Minibinder design against E3 ubiquitin-protein ligase ZNRF1

Target ZNRF1 sequence: GKTPSLVVVRVLWFSSLSGFKCPICSKSVASDEMEMHFIMCLSKPRLSYNDDVLTKDAGECVICLEELLQGDTIARLPCLCIYHKSCIDSWFEVNRSCPEHPAD

Starting binder sequence: QNNLNKKLKEHFKAFHKAYVLQQEMIQLIKEVPVEEVDEVLEAFEIEAEEIVEAVEDEQLKRNLRLYIKVIHMNLMIMIRRKKKLHRKLLKLNQ

The predicted pose of the binder on its target:
Amino acid sequence: GKTPSLVVVRVLWFSSLSGFKCPICSKSVASDEMEMHFIMCLSKPRLSYNDDVLTKDAGECVICLEELLQGDTIARLPCLCIYHKSCIDSWFEVNRSCPEHPAD
Amino acid sequence: QNNLNKKLKEHFKAFHKAYVLQQEMIQLIKEVPVEEVDEVLEAFEIEAEEIVEAVEDEQLKRNLRLYIKVIHMNLMIMIRRKKKLHRKLLKLNQ
Repeated sequence: GKTPSLVVVRVLWFSSLSGFKCPICSKSVASDEMEMHFIMCLSKPRLSYNDDVLTKDAGECVICLEELLQGDTIARLPCLCIYHKSCIDSWFEVNRSCPEHPAD
Repeated sequence: QNNLNKKLKEHFKAFHKAYVLQQEMIQLIKEVPVEEVDEVLEAFEIEAEEIVEAVEDEQLKRNLRLYIKVIHMNLMIMIRRKKKLHRKLLKLNQ
């Protein structure tokens, strides 16, 4: 690709931020509290999910964007979202909530 | 103490730089053609490592690496969504 210009295109004029949004829970956090907040978010327990094997195709996994096909091993979260088991397990290594429902 | 205040400022500055980098990469992913989005992720990886390597405190480095890993995963998801939308648009234009 032609990417030398991508490194130079930094948007410095938008650096006036009044607070930071936590990448795990999406809450706004004071900039001087972000590190502590972030570490505490990582310390929360993972969501429980039910393992299953799909009996019918079910659309796509939002994490990998590949099809959820009959026979796949999946995870079903309490919010009823479905992901490949391997995808949600990797997601939960650094996240603690559903990719589609971060507030819960 | 003045040394504690300097350490706290190092922590704030490092997380601020990582947050600003994330915002820049999010904007780039939205703006560039789909063919260039993988290069945005690569640029993020290079610049994020520069932020980590500039930090001397080992605990801050560890926390910062975890923060960057979460950002990286979120950017990867954004990129995958952009590619999927592009594929859908190509099918509709047939």

All structures and binding effects described here are computed predictions, not experimental measurements.

Trial 1 changes the binder's F to L at position 15, Y to L at position 19 and A to Q at position 43. F15 rests on target E35, Y19 lies against target F20 and K21 with a hydrogen bond to the latter's backbone, and A43 grazes target V7. Upon these replacements, the complex is predicted to form far less readily. No reliable pose emerges, so the loss of two aromatic rings is only a possible cause. The starting design remains the parent, the best design so far, on which each trial builds.

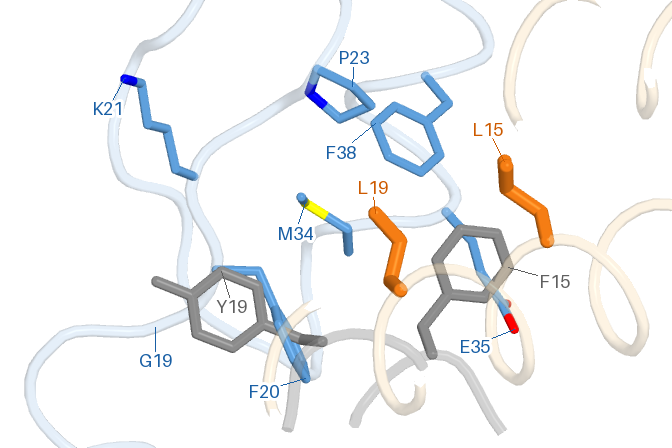
Y to L at position 19 and F to L at position 15, old side chains gray and new orange, with target residues including F20, K21 and E35 in blue. In every panel, a dashed line is a polar contact in that particular model; the text follows the consensus of the predictions, so the two can differ.

Trial 2 changes V to A at position 70, where helix 3 meets target P23, I24, F38 and V94. Computational scoring places the variant above the parent. A70 keeps target F38 and V94, and the binder shifts, losing the hydrogen bond from its N74 to the target P23 backbone. A smaller side chain probably lets the helix settle more comfortably on this hydrophobic patch. This becomes the parent.

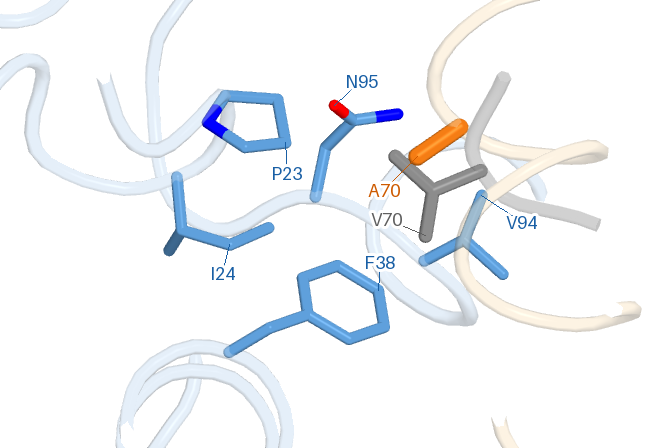
V to A at position 70, with target P23, I24, F38 and V94.

Trial 3 changes E to V at position 24, a helix 1 site with no stable target contact in the parent. When this replacement is introduced, predicted binding is essentially unchanged. The pose moves, but V24 also finds no lasting partner, which may explain the indifference. The parent stays.

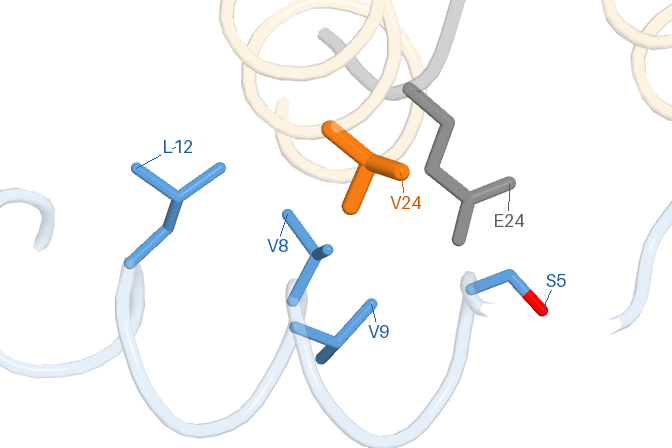
E to V at position 24, with target V8, V9 and L12.

Trial 4 changes F to Q at position 12, where the ring lies against target D32. With glutamine, the binder likely ranks alongside the parent in predicted binding. Q12 touches the same aspartate, suggesting that this contact needs no aromatic ring. The replacement is not kept.

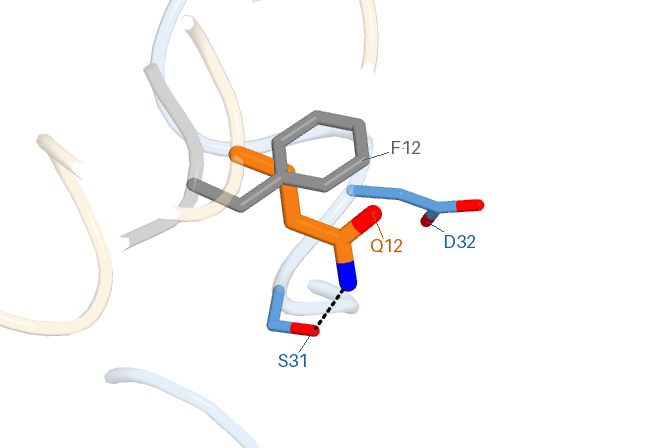
F to Q at position 12, with target S31 and D32.

Trial 5 changes Q to E at position 23, E to V at position 24 and Y to L at position 67. Neither Q23 nor E24 holds a steady contact, while Y67 sits on target P23 and F38. Following these replacements, the binder is predicted to bind more strongly. In a shifted pose, E23 meets target V11 and hydrogen bonds to the target K21 backbone, V24 reaches target V8 and V11, and L67 keeps the tyrosine's partners. The smaller leucine may let helix 1 reach this nonpolar surface, but no single replacement can be credited, and V24 alone is neutral in trial 3. All three pass into the new parent.

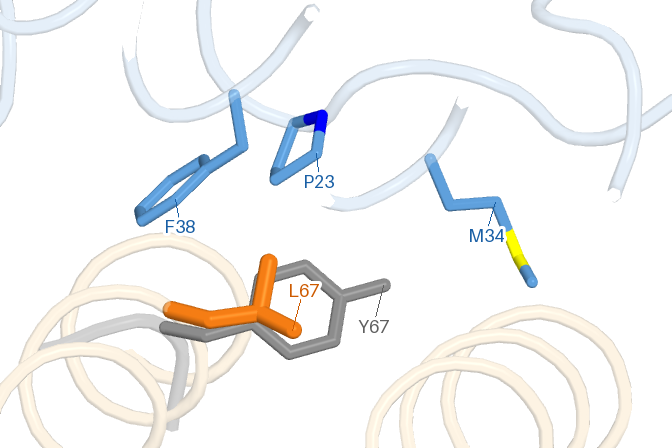
Y to L at position 67, with target P23, M34 and F38.

Trial 6 changes E to S at position 23, L to V at position 60 and A to V at position 70. E23 engages target V11 and K21, L60 brushes target E35, and A70 now sits on target P23 and V94. Upon these replacements, the modelled complex forms far less readily. S23 touches target F20 instead, V60 stays marginal, and V70 adds target I24 and F38. Crowding at position 70 and lost helix 1 contacts, including the salt bridge from binder E31 to target R10, could both contribute. The parent stands.

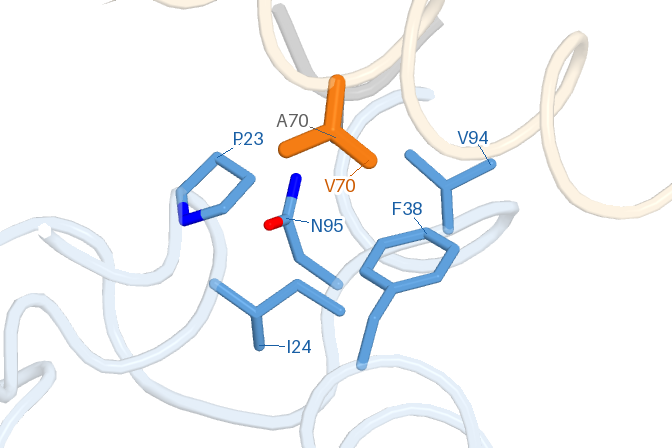
A to V at position 70, with target P23, I24, F38 and V94.

Trial 7 changes L to F at position 67, K to R at position 69 and A to L at position 70. L67 contacts target P23 and F38, K69 touches target V94 and forms a salt bridge with target E93, and A70 meets target P23 and V94. Scoring of the modelled variant places it below the parent, which is retained. R69 preserves the salt bridge, while F67 adds target M34 and L70 adds target I24 and F38. The pose shifts, suggesting that the extra bulk displaces the helix even as it touches more residues.

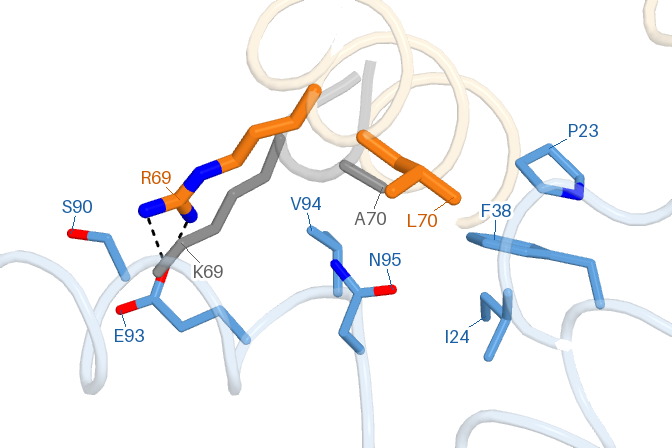
A to L at position 70 and K to R at position 69, with target P23, F38, E93 and V94.

Trial 8 changes V to A at position 20, L to K at position 66 and A to V at position 70. V20 touches target L12 and F20, L66 lies among target F38, L42 and V94, and A70 faces target P23 and V94. When these replacements enter the parent, predicted binding is weakened. A20 loses target L12, K66 loses target V94, and V70 again reaches target I24 and F38. Reduced packing, a charge on a nonpolar patch and crowding are all plausible causes. None of the three is kept.

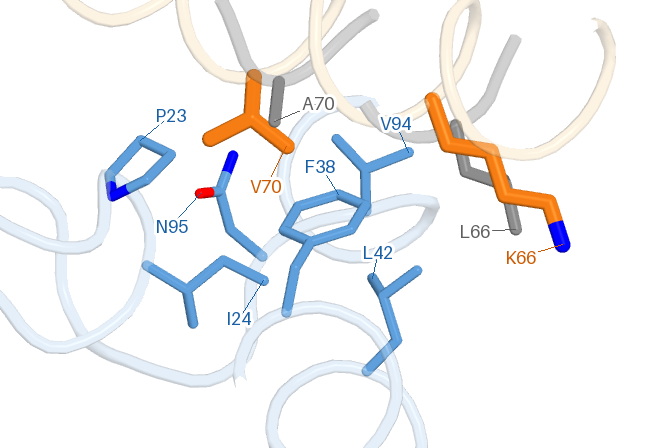
A to V at position 70 and L to K at position 66, with target P23, F38, L42 and V94.

Trial 9 changes F to Y at position 12, Y to E at position 19 and K to R at position 69. F12 touches target S31 and M34, Y19 spans target F20, K21, P23 and M34, and K69 pairs with target E93. With these replacements, the design is expected to rank below the parent as a binder. Y12 trades target M34 for D32, and R69 keeps the salt bridge. E19 gains a hydrogen bond to target S31 but loses target K21 and P23, probably a poor exchange for the ring's packing. The parent stays.

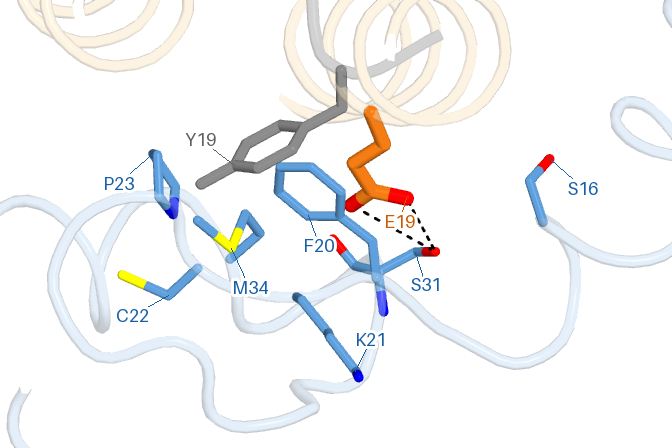
Y to E at position 19, with target F20, K21, P23, S31 and M34.

Trial 10 changes Y to F at position 19, removing the hydroxyl from the ring that covers target F20, K21, P23 and M34. Following this replacement, the binder is predicted to bind about as strongly as before. F19 retains all those partners, so the hydroxyl appears dispensable. The parent keeps its tyrosine.

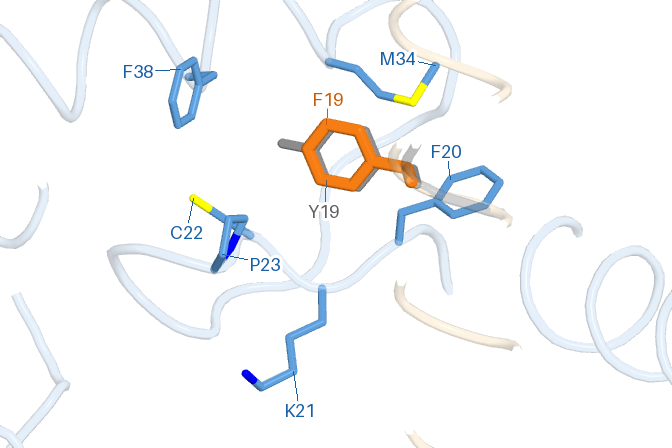
Y to F at position 19, with target F20, K21, P23 and M34.

Trial 11 changes V to I at position 20, which rests against target L12 and F20. Upon this replacement, the complex is predicted to form about as readily. I20 touches the same residues, and its extra carbon apparently adds little. The parent is unchanged.

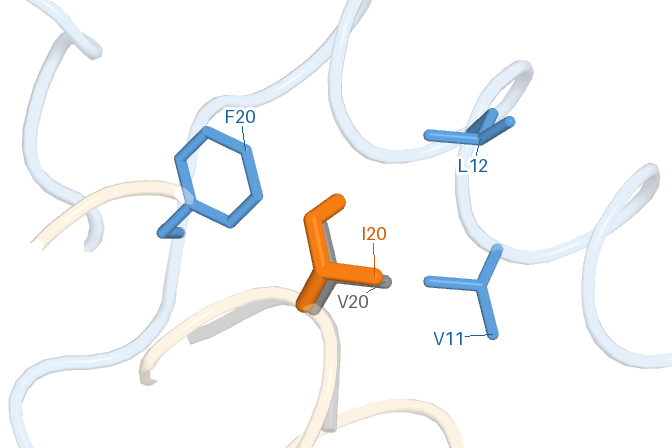
V to I at position 20, with target V11, L12 and F20.

Trial 12 changes L to M at position 66, in contact with target F38, L42 and V94. Computational scoring puts the variant level with the parent. M66 covers the same patch, which seems to accept either of these similarly sized nonpolar side chains. Leucine is carried forward.

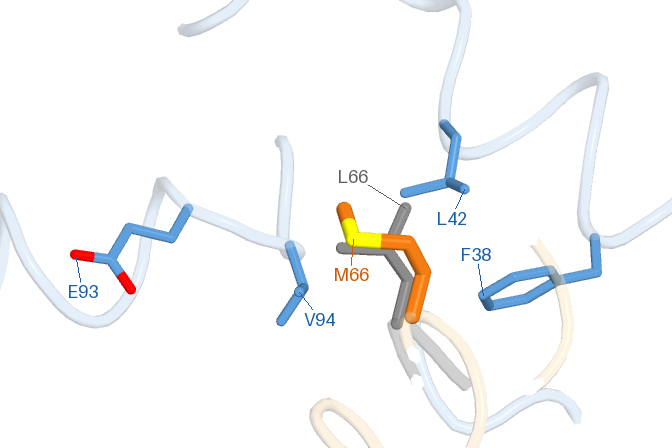
L to M at position 66, with target F38, L42 and V94.

Trial 13 changes L to P at position 28, where helix 1 only skims target V7. When proline is introduced, computed binding stays essentially the same. P28 has no stable contact, and the binder loses E23's hydrogen bond to target K21 and E31's salt bridge to target R10. Proline also tends to disrupt helices, and the contacts do not explain why it is tolerated. It is not adopted.

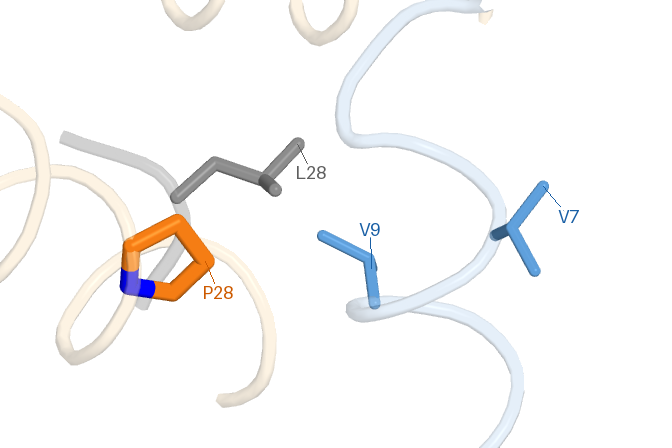
L to P at position 28, with target V7 and V9.

Trial 14 changes F to L at position 15 and R to F at positions 80 and 81. F15 lies on target M34, E35 and F38. R80 hydrogen bonds to the target I63 backbone and touches target C64 and L65, while R81 grazes target V62, L65 and E100. With these replacements, the binder likely ranks far below the parent in predicted binding, and the parent stays. The variant cannot be placed reliably on the target. Trial 1 shares both this result and L15, which casts suspicion on that leucine, but removing the arginines' charge and hydrogen bonding may also matter.

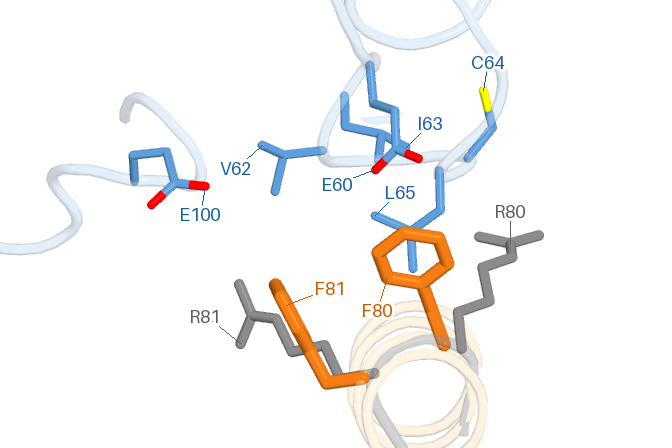
R to F at positions 80 and 81, overlaid on the parent's pose, with target I63, C64, L65 and E100.

Trial 15 changes N to I at position 74, where the current parent hydrogen bonds to the target P23 backbone. Following this replacement, the binder is expected to bind about as strongly as before. I74 leans on that proline instead, while binder M73 and R81 gain contacts with target V94 and L65, respectively. The added packing may offset the lost bond. N74 is retained.

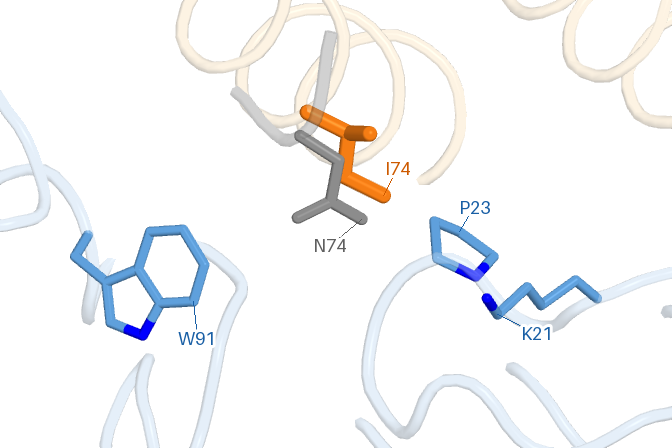
N to I at position 74, with target K21, P23 and W91.

Trial 16 changes L to F at position 28, at the fringe of target V7. Upon this replacement, the modelled complex forms about as readily as the parent's. F28 makes fuller contact with that valine, but the site is probably too peripheral to matter. The parent stands.

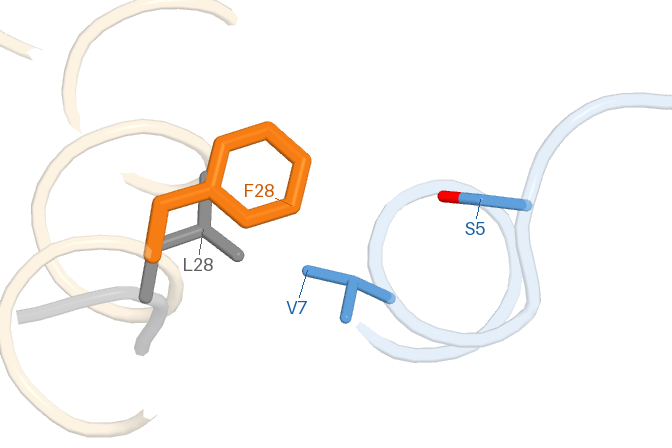
L to F at position 28, with target S5 and V7.

Trial 17 changes Y to D at position 19, over target F20, K21, P23 and M34. Computational scoring places this variant below the parent, and it is dropped. D19 holds only target F20 and M34, and neighbouring binder residues F12, H16 and V20 lose contacts with those same residues. Together with trials 9 and 10, this suggests that the surface suits a broad ring better than a carboxylate.

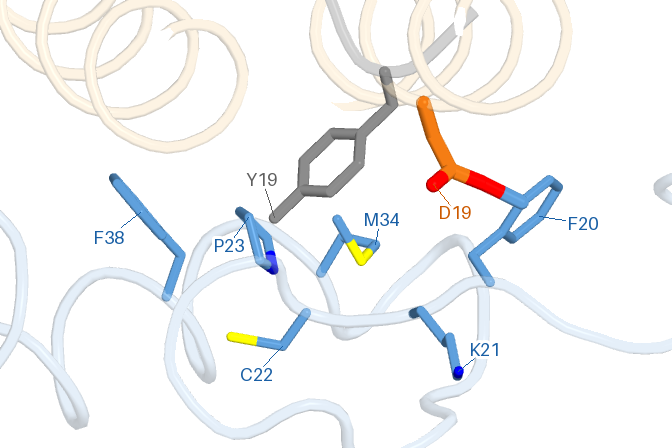
Y to D at position 19, with target F20, K21, P23 and M34.

Trial 18 changes E to K at position 23, which touches target V11 and hydrogen bonds to the target K21 backbone. When lysine is introduced, predicted binding is left essentially unchanged. K23 bonds to the target S18 backbone and lies against target F20 instead, so the site seems able to use either charge. The parent keeps E23.

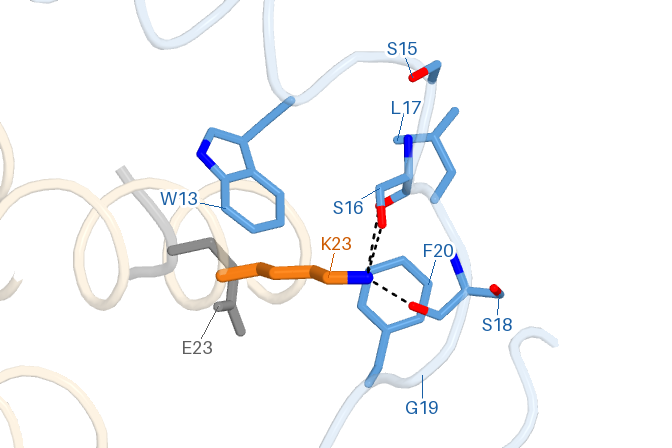
E to K at position 23, with target S18, G19 and F20.

The best design overall comes from trial 5 and is predicted to bind far better than the start, with a confidently modelled interface. It carries Q to E at position 23, E to V at position 24, Y to L at position 67 and V to A at position 70.

Final binder sequence: QNNLNKKLKEHFKAFHKAYVLQEVMIQLIKEVPVEEVDEVLEAFEIEAEEIVEAVEDEQLKRNLRLLIKAIHMNLMIMIRRKKKLHRKLLKLNQ

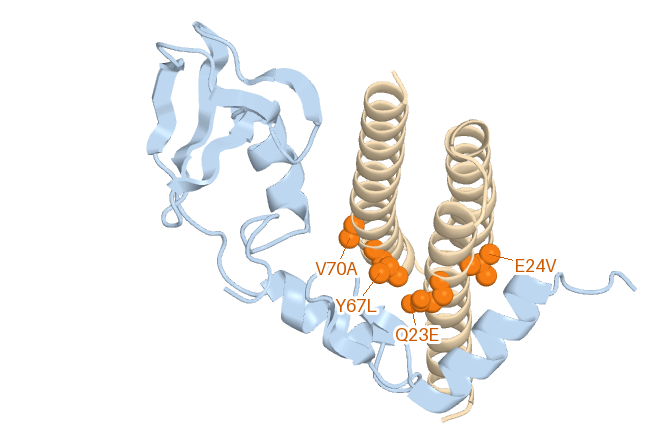
The whole final complex, with the target pale blue, the binder pale orange and side chains that differ from the start as orange spheres.

On binder helix 3, the predictions favor modestly sized nonpolar side chains facing target P23, F38, L42 and V94: alanine at position 70, leucine at 67, and leucine or methionine at 66. Further along, binder M73 and I77 cover target W91, and position 74 accepts asparagine or isoleucine. Binder K69, R80 and K84 make polar links to target E93, the I63 backbone and E60, respectively, though none is tested alone.

On helix 1, the predictions favor an aromatic ring at position 19, probably phenylalanine at 15, and valine or isoleucine at 20. Binder E23 and V24 are favored as a set with L67, although position 23 also takes lysine, and positions 12 and 28 appear tolerant. The clearest thing to avoid is an acidic residue at 19. Valine or leucine at 70, leucine at 15, lysine at 66 and phenylalanines at 80 and 81 also look unfavorable, though apart from valine at 70 that evidence comes only from combined replacements.